# Shaping a nanobody against a bacterial VapC toxin

The target was a bacterial VapC family toxin from a type II toxin-antitoxin system. The surface covered by the binder, a nanobody, was mostly helical, with acidic side chains scattered among hydrophobic ones and a tryptophan in a neighbouring loop. All structures and binding outcomes described here came from computer modelling, and none was measured.

Target sequence: MSGFVLDASAVIAELFDEPGADAVHEAIESGATMSAVNAAEVAAKLGADGWADAEVPLVFDGIDIVPFDLPHALLSGRYRQTTRHLGLGLGDRACLAAACLSQQTALTADRAWRSLVIEGVEIICIR

Starting nanobody: QVQLQESGGGLVQAGGSLRLSCAASGNTLSEYITGWYRQAPGKEREFVAAILSTGRILYADSVKGRFTISRDNAKNTVYLQMNSLKPEDTAVYYCASIGREYWGQGTQVTVSS

This is the structural model for those sequences.
């Protein structure tokens, strides 16, 4: 079964029952992963929404968090030119790099990714 | 206006079981992250369990394997089945809609040795 790499928008969609939440839930049950950079984005969002520090880690239960090491960093940097016109930040590029290096599908709720073509990376937009 | 009401607390011997209920009015529980917290005297309130709108369930490590959270959408009610209770589970248990600042009044659980 192919695995998924989740960006922050996908995890947020599942947590708050946004369109596409069930697809993310199924991906998590299948052993989905997430870059530590995207986990930081989720943590920041939840902290801003008033979640206690002790609660935030629990939302990652069942999601394998991938370290952001030098190979991920360099590939994320390479993607800057390809994604600049869409306004995608480091977190988005980290997700794409993780998907590329693990040969897994990037799963996002960000509609801007519908027009994104990255060689060797399959992208599914859940809405 | 959302209101949450806990019930099912009481006194039980160590090793026993209790089932807590959280009935909601003014919302549909499936639209919110609903969970249980507990607070022993003099301690910080701590997370126990939650069920997401998708049905994904989160447990604190201290209760995994002993507690089970479930939801009955028709009754707009969330349940916490607590088995193999220990004296350290003694606390006031609160139902909450996580991230939304809606809290119940709490129900006391006391586990005697």
């Amino acid at each position: 079964m192919s695995g998924f790499v989740l960006d922050a928008s996908a995890v947020i969609a599942e947590l708050f029952d946004e369109p596409g939440a069930d697809a993310v839930h199924e991906a998590i049950e299948s052993g989905a992963t997430m870059s530590a950079v995207n986990a930081a984005e989720v943590a920041a969002k939840l902290g801003a929404d008033g979640w206690a520090d002790a609660e935030v880690p629990l939302v990652f239960d069942g999601i394998d968090i991938v370290p952001f090491d030098l190979p991920h960093a360099l590939l994320s940097g390479r993607y800057r030119q390809t994604t600049r016109h869409l306004g995608l930040g480091l977190g988005d590029r980290a997700c794409l790099a993780a998907a590329c290096l693990s040969q897994q599908t990037a799963l996002t709720a960000d509609r801007a990714w519908r027009s994104l073509v990255i060689e060797g990376v399959e992208i599914i937009c859940i809405r | 206006q959302v209101q949450l009401q806990e019930s099912g607390g009481g006194l039980v011997q160590a090793g026993g079981s209790l089932r807590l209920s959280c009935a909601a009015s003014g919302n549909t529980l499936s639209e919110y992250i609903t969970g249980w917290y507990r607070q022993a005297p003099g301690k910080e309130r701590e997370f126990v369990a939650a069920i997401l709108s998708t049905g994904r369930i989160l447990y604190a490590d201290s209760v995994k394997g002993r507690f089970t959270i479930s939801r009955d959408n028709a009754k707009n009610t969330v349940y916490l089945q607590m088995n193999s209770l220990k004296p350290e589970d003694t606390a006031v248990y609160y139902c909450a809609s996580i991230g939304r600042e809606y809290w119940g009044q709490g129900t006391q659980v006391t586990v005697s040795s």

Residues are numbered sequentially along each chain, not by an antibody scheme. Each mutant was compared with the parent, meaning the best design up to that point, and every replacement was in the nanobody.

## CDR2 and CDR3 at the starting interface

The first mutant combined Thr54Leu in CDR2 with Ile98Tyr in CDR3. Thr54 had hydrogen-bonded to the target's Glu14 and rested against its Ala21 and His25, while Ile98 lay on the target's Trp51. The mutant was predicted to bind worse. It could not be placed reliably on the toxin, and neither replacement could be singled out as the cause.

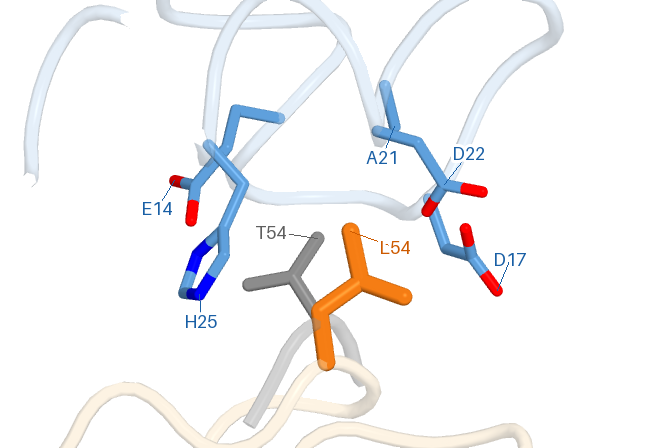
Thr54Leu near the target's Glu14, Ala21 and His25, with the old side chain in gray, the new one in orange and target residues in blue. Here and below, any dashes link polar atoms that lie close in one sampled model; the description keeps to bonds found in a majority of the models.

Thr54Leu was then made alone, exchanging the hydroxyl that bonded to the target's Glu14 for a larger, nonpolar side chain. Predicted binding was weaker, again with an uncertain binding mode. Leucine cannot make that hydrogen bond, which the starting design may have depended on.

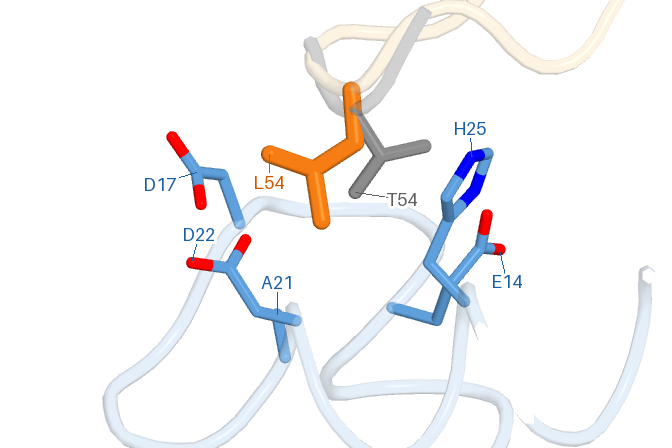
Thr54Leu beside the target's Glu14, Asp17, Ala21 and His25.

Arg56Gly came together with Ile98Phe, at the position facing the target's Trp51. Arg56, in CDR2, had formed a salt bridge with the target's Glu14, leaned on its His25 and Ile28, and hydrogen-bonded to the backbone of its Val59 and Asp61. The pair was predicted to weaken binding and left the complex poorly defined. Glycine can supply none of those side-chain interactions, although the phenylalanine may also have contributed.

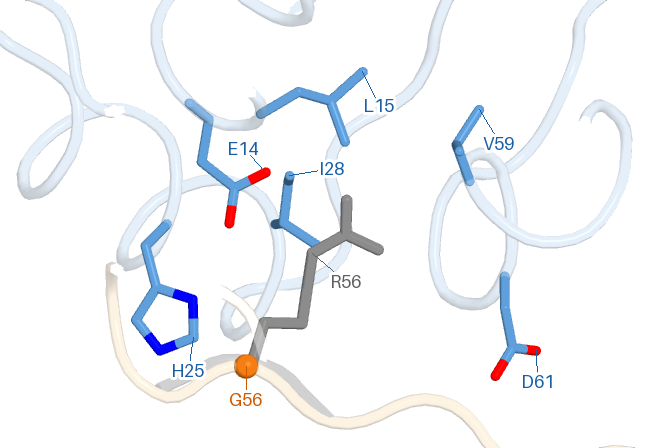
Arg56Gly laid onto the parent's pose, among the target's Glu14, His25, Ile28, Val59 and Asp61.

Leu52Pro and Leu58Pro altered two hydrophobic contacts in CDR2. The nanobody's Leu52 had touched the target's Leu15, and its Leu58 had met the target's own Leu58. This mutant was predicted to bind worse, and no trustworthy arrangement emerged. Proline has less reach than leucine and lacks a backbone NH, so the pair may have cost contact surface and distorted the strands flanking the loop.

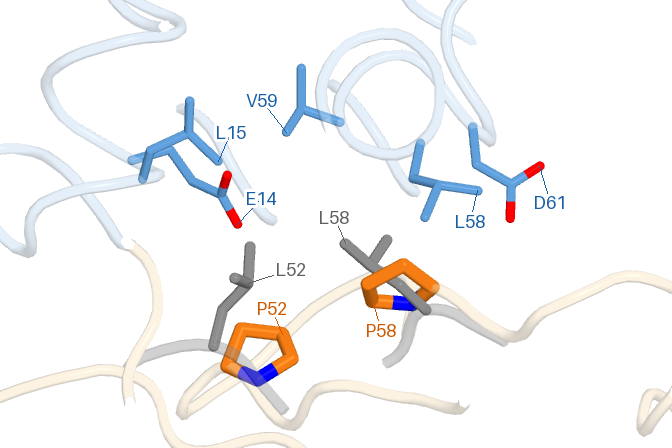
Leu52Pro and Leu58Pro laid onto the parent's pose, near the target's Leu15, Leu58 and Val59.

Ile98Tyr alone put a phenolic ring in place of the branched side chain that met the target's Trp51. Predicted binding was weaker. With the nanobody's position unresolved, there were no new contacts to explain why, though the starting interface may have accommodated the ring poorly.

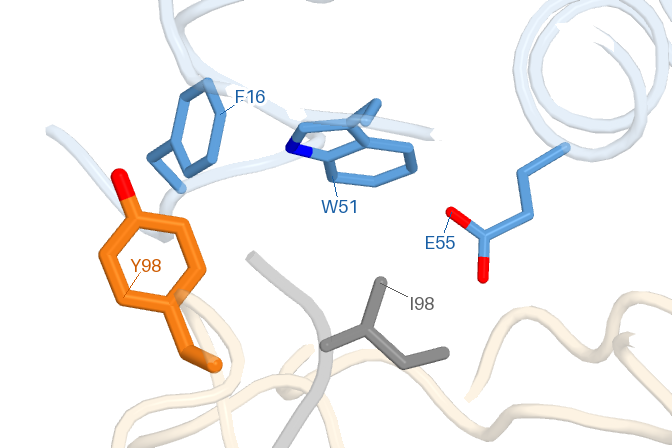
Ile98Tyr with the target's Phe16, Trp51 and Glu55.

Arg56Tyr replaced the arginine that linked the target's Glu14 to the backbone of its Val59 and Asp61. It was predicted to weaken binding, and the docking became doubtful. Tyrosine can donate a hydrogen bond, but it has neither the charge nor the multiple donors of arginine, which probably mattered here.

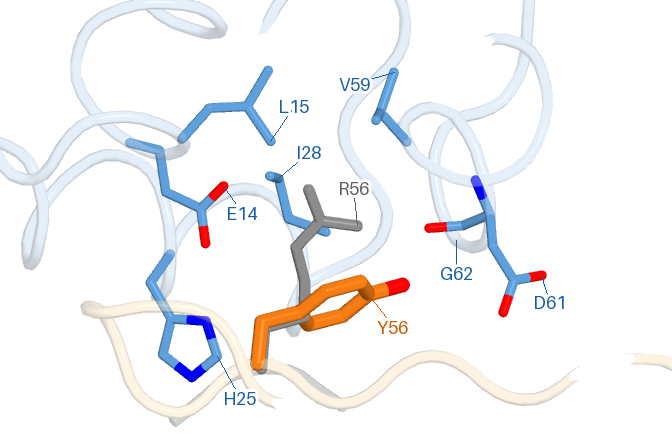
Arg56Tyr laid onto the parent's pose, facing the target's Glu14, Ile28, Val59 and Asp61.

Ser53Val and Thr54Pro changed the tip of CDR2, where Ser53 had lain against the target's Asp17 and Thr54 had bonded to its Glu14. The mutant was predicted to bind worse and had no dependable pose. Losing both hydroxyls or reshaping the turn could have been responsible, but the two replacements were not separated.

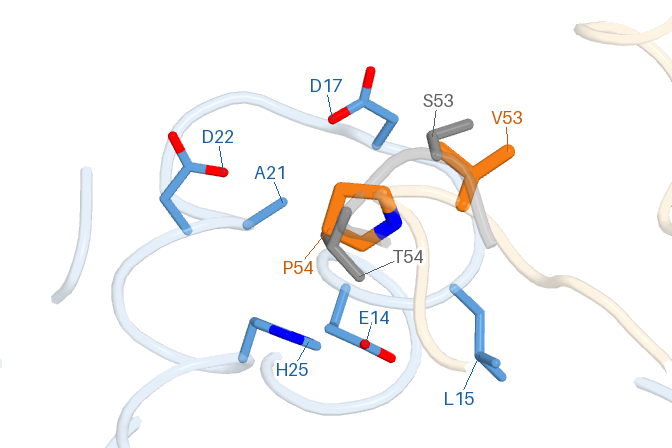
Ser53Val and Thr54Pro near the target's Glu14, Asp17, Ala21 and His25.

Arg56Val was paired with Ile98Lys, changing both the salt bridge partner of the target's Glu14 and the hydrophobic neighbour of its Trp51. Predicted binding was weaker, with no clear placement on the toxin. Valine is too short and nonpolar to do arginine's work, and lysine may have suited the tryptophan poorly, so either could have contributed.

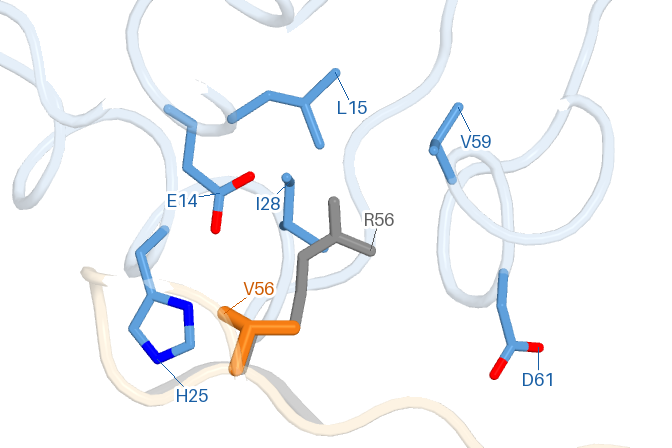
Arg56Val laid onto the parent's pose, with the target's Glu14, His25, Ile28, Val59 and Asp61.

## CDR2 and the acidic helices

Thr54Leu was next combined with Tyr59Arg. Thr54 had its hydrogen bond to the target's Glu14, whereas Tyr59 had only grazed the target's Leu58. This mutant was predicted to bind better and became the parent. Leu54 gave up the hydrogen bond and settled against the target's Asp17, Ala21 and His25. The nanobody's Leu58 gained contact with the target's Val59, and Arg56 lost touch with the target's His25.

Because Thr54Leu alone had been unfavourable, Tyr59Arg made the difference in this pairing. Yet Arg59 also just grazed the target's Leu58, so direct contacts did not explain its effect. Added positive charge near an acidic surface is one possibility.

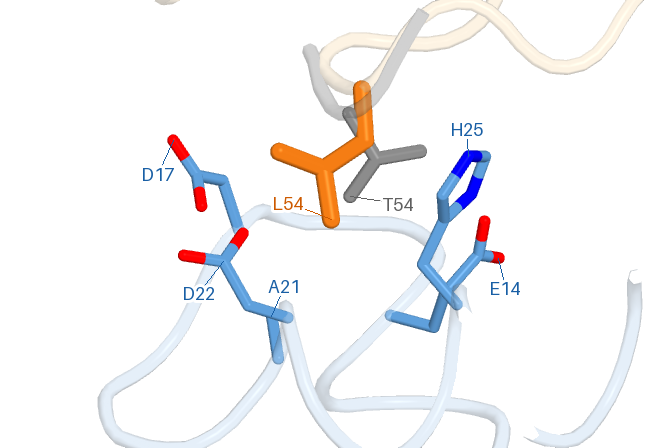
Thr54Leu with the target's Glu14, Asp17, Ala21 and His25.

Ser53Pro changed a residue that, in the new parent, only brushed the target's Leu15 and Asp17. The replacement was predicted to strengthen binding and was kept. Proline touched the same residues just as lightly. Its ring restricts the backbone, so it may have helped by holding the CDR2 turn in a suitable shape.

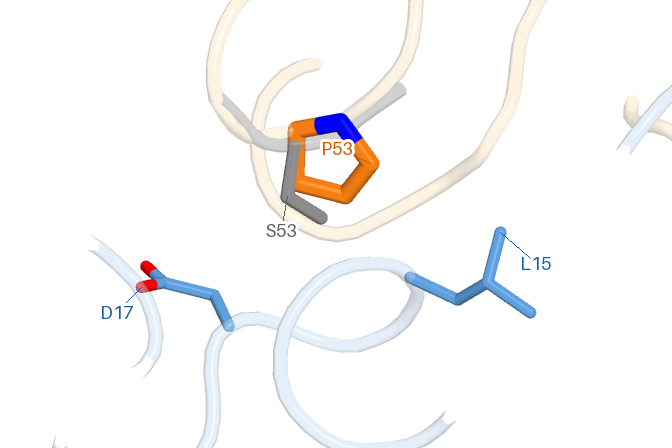
Ser53Pro beside the target's Leu15 and Asp17.

Arg56Phe was made in this parent, where the arginine still reached the target's Glu14, Ile28 and the backbone of Val59 and Asp61. Predicted binding was far weaker, and the model found no convincing complex. A phenyl ring might cover the isoleucine, but it would leave the carboxylate and backbone groups without their partner.

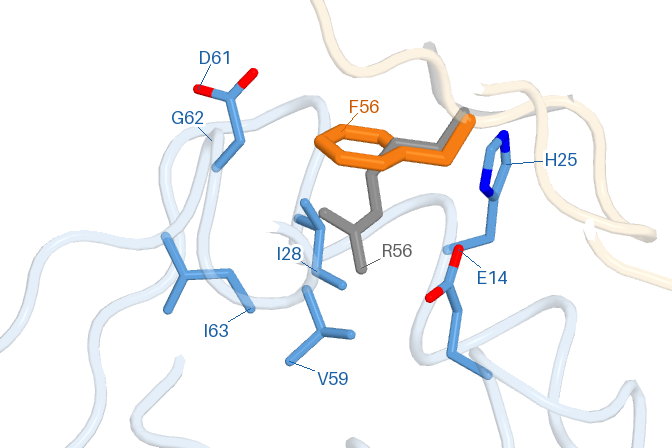
Arg56Phe laid onto the parent's pose, near the target's Glu14, Ile28, Val59 and Asp61.

Arg56Tyr, in the same parent, offered a ring with a hydroxyl in place of that salt bridge and those backbone bonds. This mutant was predicted to bind far worse, also without a reliable pose. A neutral hydroxyl was apparently no substitute for arginine's charged guanidinium group.

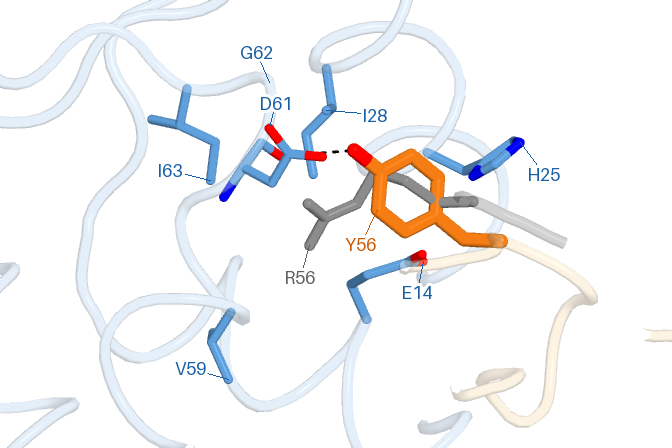
Arg56Tyr among the target's Glu14, Ile28, Val59 and Asp61.

## CDR1, CDR3 and the tryptophan patch

Ile98Tyr was now introduced alongside Pro53, Leu54 and Arg59, in a parent whose Ile98 touched the target's Trp51 and Glu55. Predicted binding was stronger, and the tyrosine was carried forward. Its ring lay against the target's Phe16, while the nanobody's framework residue Phe47 gained contact with the target's Glu55. The same replacement had been unfavourable in the starting design. Perhaps the revised CDR2 held the nanobody so that the ring could use this aromatic patch.

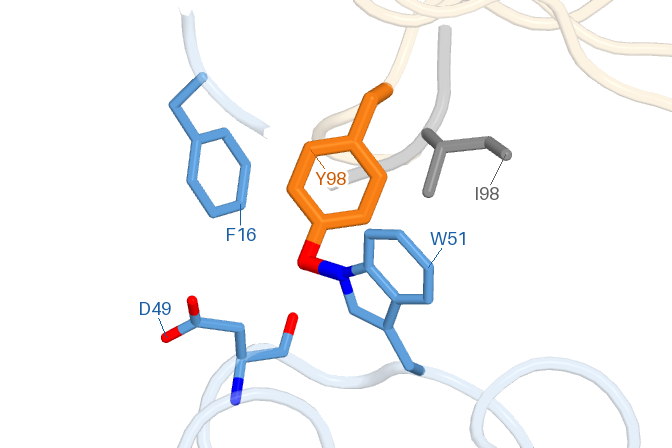
Ile98Tyr near the target's Phe16, Asp49 and Trp51, with the old binder laid onto the new pose.

Tyr32Phe removed a hydroxyl from a CDR1 residue that had no persistent contact with the toxin. Predicted binding was essentially unchanged, so the parent was retained. Phenylalanine made no steady contact either, suggesting that the hydroxyl mattered little to the interface.

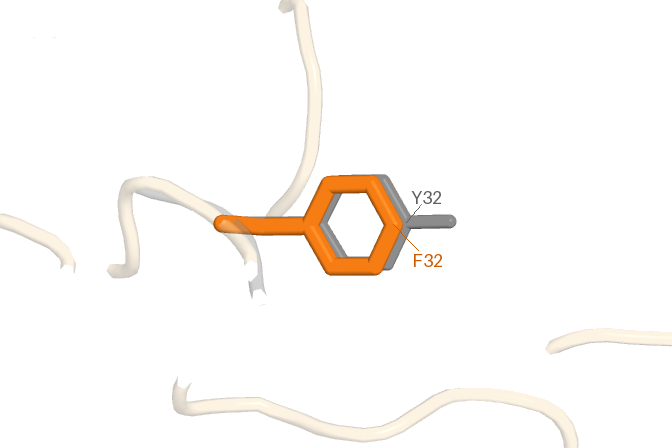
Tyr32Phe, with no target residue close enough to be drawn.

Arg100Glu reversed the charge of a CDR3 residue that had only skimmed the target's Gly50. The mutant was predicted to bind worse. Glutamate made no lasting contact, but losing so faint a touch seemed a thin explanation. More plausibly, the added negative charge was unwelcome near the acidic toxin.

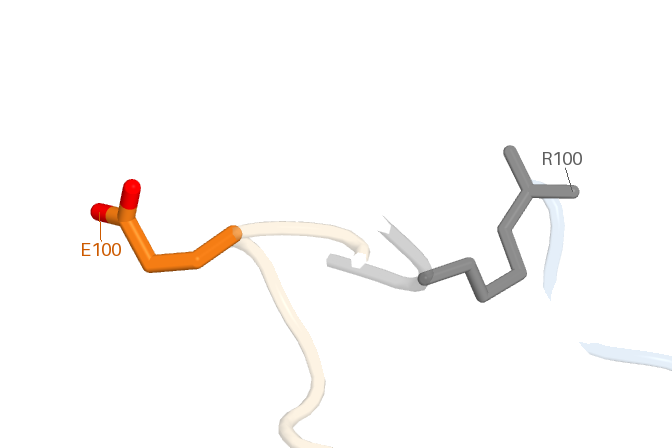
Arg100Glu with the old binder laid onto the new pose and no target residue close enough to be drawn.

Glu31Ser in CDR1 arrived with Gly99Asp and Glu101Gly in CDR3. None of the original residues had held a steady contact with the target. Together the replacements were predicted to strengthen binding, and all three passed into the parent. The new residues made no steady contacts either, so the interface offered no direct explanation. The set lowered the net negative charge and moved a flexible glycine along CDR3. Either might have helped, but no single replacement could be credited.

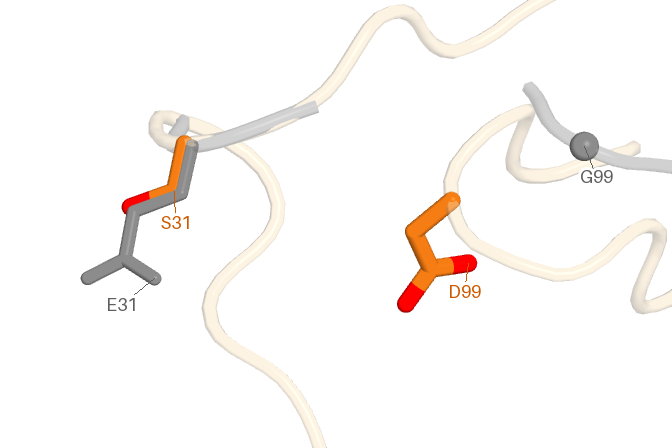
Glu31Ser and Gly99Asp with the old binder laid onto the new pose and no target residue close enough to be drawn.

## CDR2 and CDR3 along the target's 55–61 stretch

Leu58Met was combined with Tyr98Leu. The nanobody's Leu58 had rested on the target's Leu58 and Val59, and in this parent Tyr98 lay against the target's Trp51 and hydrogen-bonded to its Glu55. The mutant was predicted to bind about as well as the parent and was not adopted. Met58 kept the leucine's contacts and extended to the target's Trp51 and Glu55, while Leu98 only brushed Glu55. Arg56 also nestled against the target's Glu14. The methionine's reach may have offset the loss of the tyrosine, though neither replacement was tested alone.

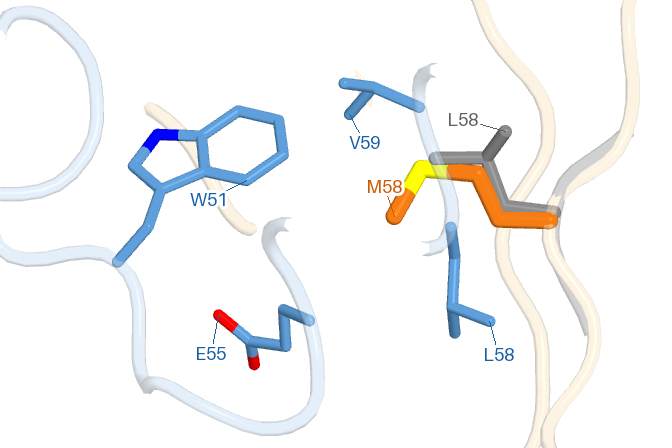
Leu58Met with the target's Trp51, Glu55, Leu58 and Val59.

Arg56Phe was tried in the current parent, where arginine still paired with the target's Glu14, touched its Ile28 and bonded to the backbone of its Val59 and Asp61. The replacement was predicted to weaken binding greatly, and the nanobody's placement became uncertain. The changes accumulated elsewhere apparently could not compensate for losing this polar network.

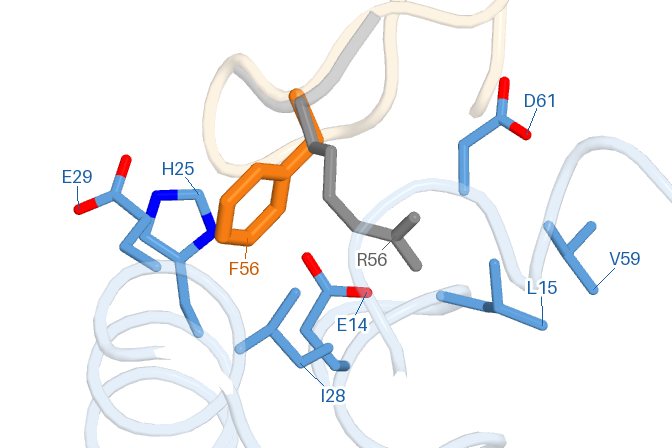
Arg56Phe laid onto the parent's pose, near the target's Glu14, Ile28, Val59 and Asp61.

## The whole interface

The best design carried Glu31Ser, Ser53Pro, Thr54Leu, Tyr59Arg, Ile98Tyr, Gly99Asp and Glu101Gly. It was predicted to bind far better than the starting nanobody, and its interface was modelled with confidence.

Final nanobody: QVQLQESGGGLVQAGGSLRLSCAASGNTLSSYITGWYRQAPGKEREFVAAILPLGRILRADSVKGRFTISRDNAKNTVYLQMNSLKPEDTAVYYCASYDRGYWGQGTQVTVSS

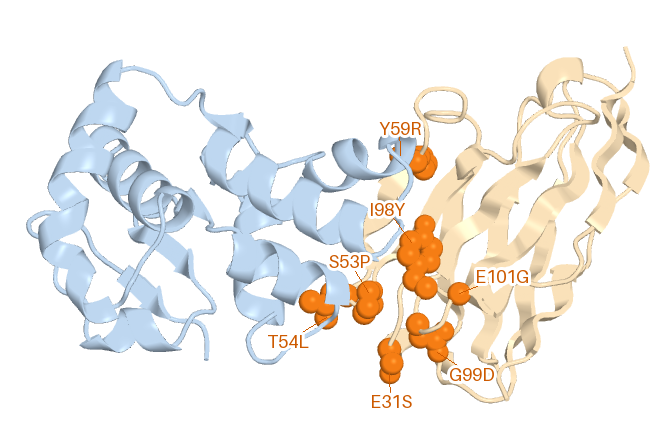
The whole final complex, with the target in pale blue, the nanobody in pale orange and the side chains that differ from the start as orange spheres.

Above all, the predictions favoured arginine at nanobody position 56, where a long, positive side chain joined the target's Glu14 to the backbone of its Val59 and Asp61. Around it they favoured hydrophobic contacts, with Leu52 on the target's Leu15 and Leu58 on the target's Leu58 and Val59. Proline suited position 53, beside the target's Asp17. Leucine at 54, against the target's Ala21 and His25, was favoured only in the company of Arg59.

At the target's Trp51 and Glu55, the predictions favoured Tyr98, offering a ring to one and a hydroxyl to the other, but only once CDR2 had changed. Other nanobody residues supported the modelled interface without ever being varied. Ile33 lay on the target's Phe16 and Trp51, Tyr37 hydrogen-bonded to its Glu55, Phe47 covered its Glu55 and Leu58, and Lys64 formed a salt bridge with its Asp61.

The predictions argued against replacing Arg56, placing prolines at both 52 and 58, or putting glutamate at 100. They were consistent with a preference for less negative charge overall, even at positions with little direct contact. They also cautioned against judging a replacement in only one parent, since its predicted effect could reverse when other residues changed.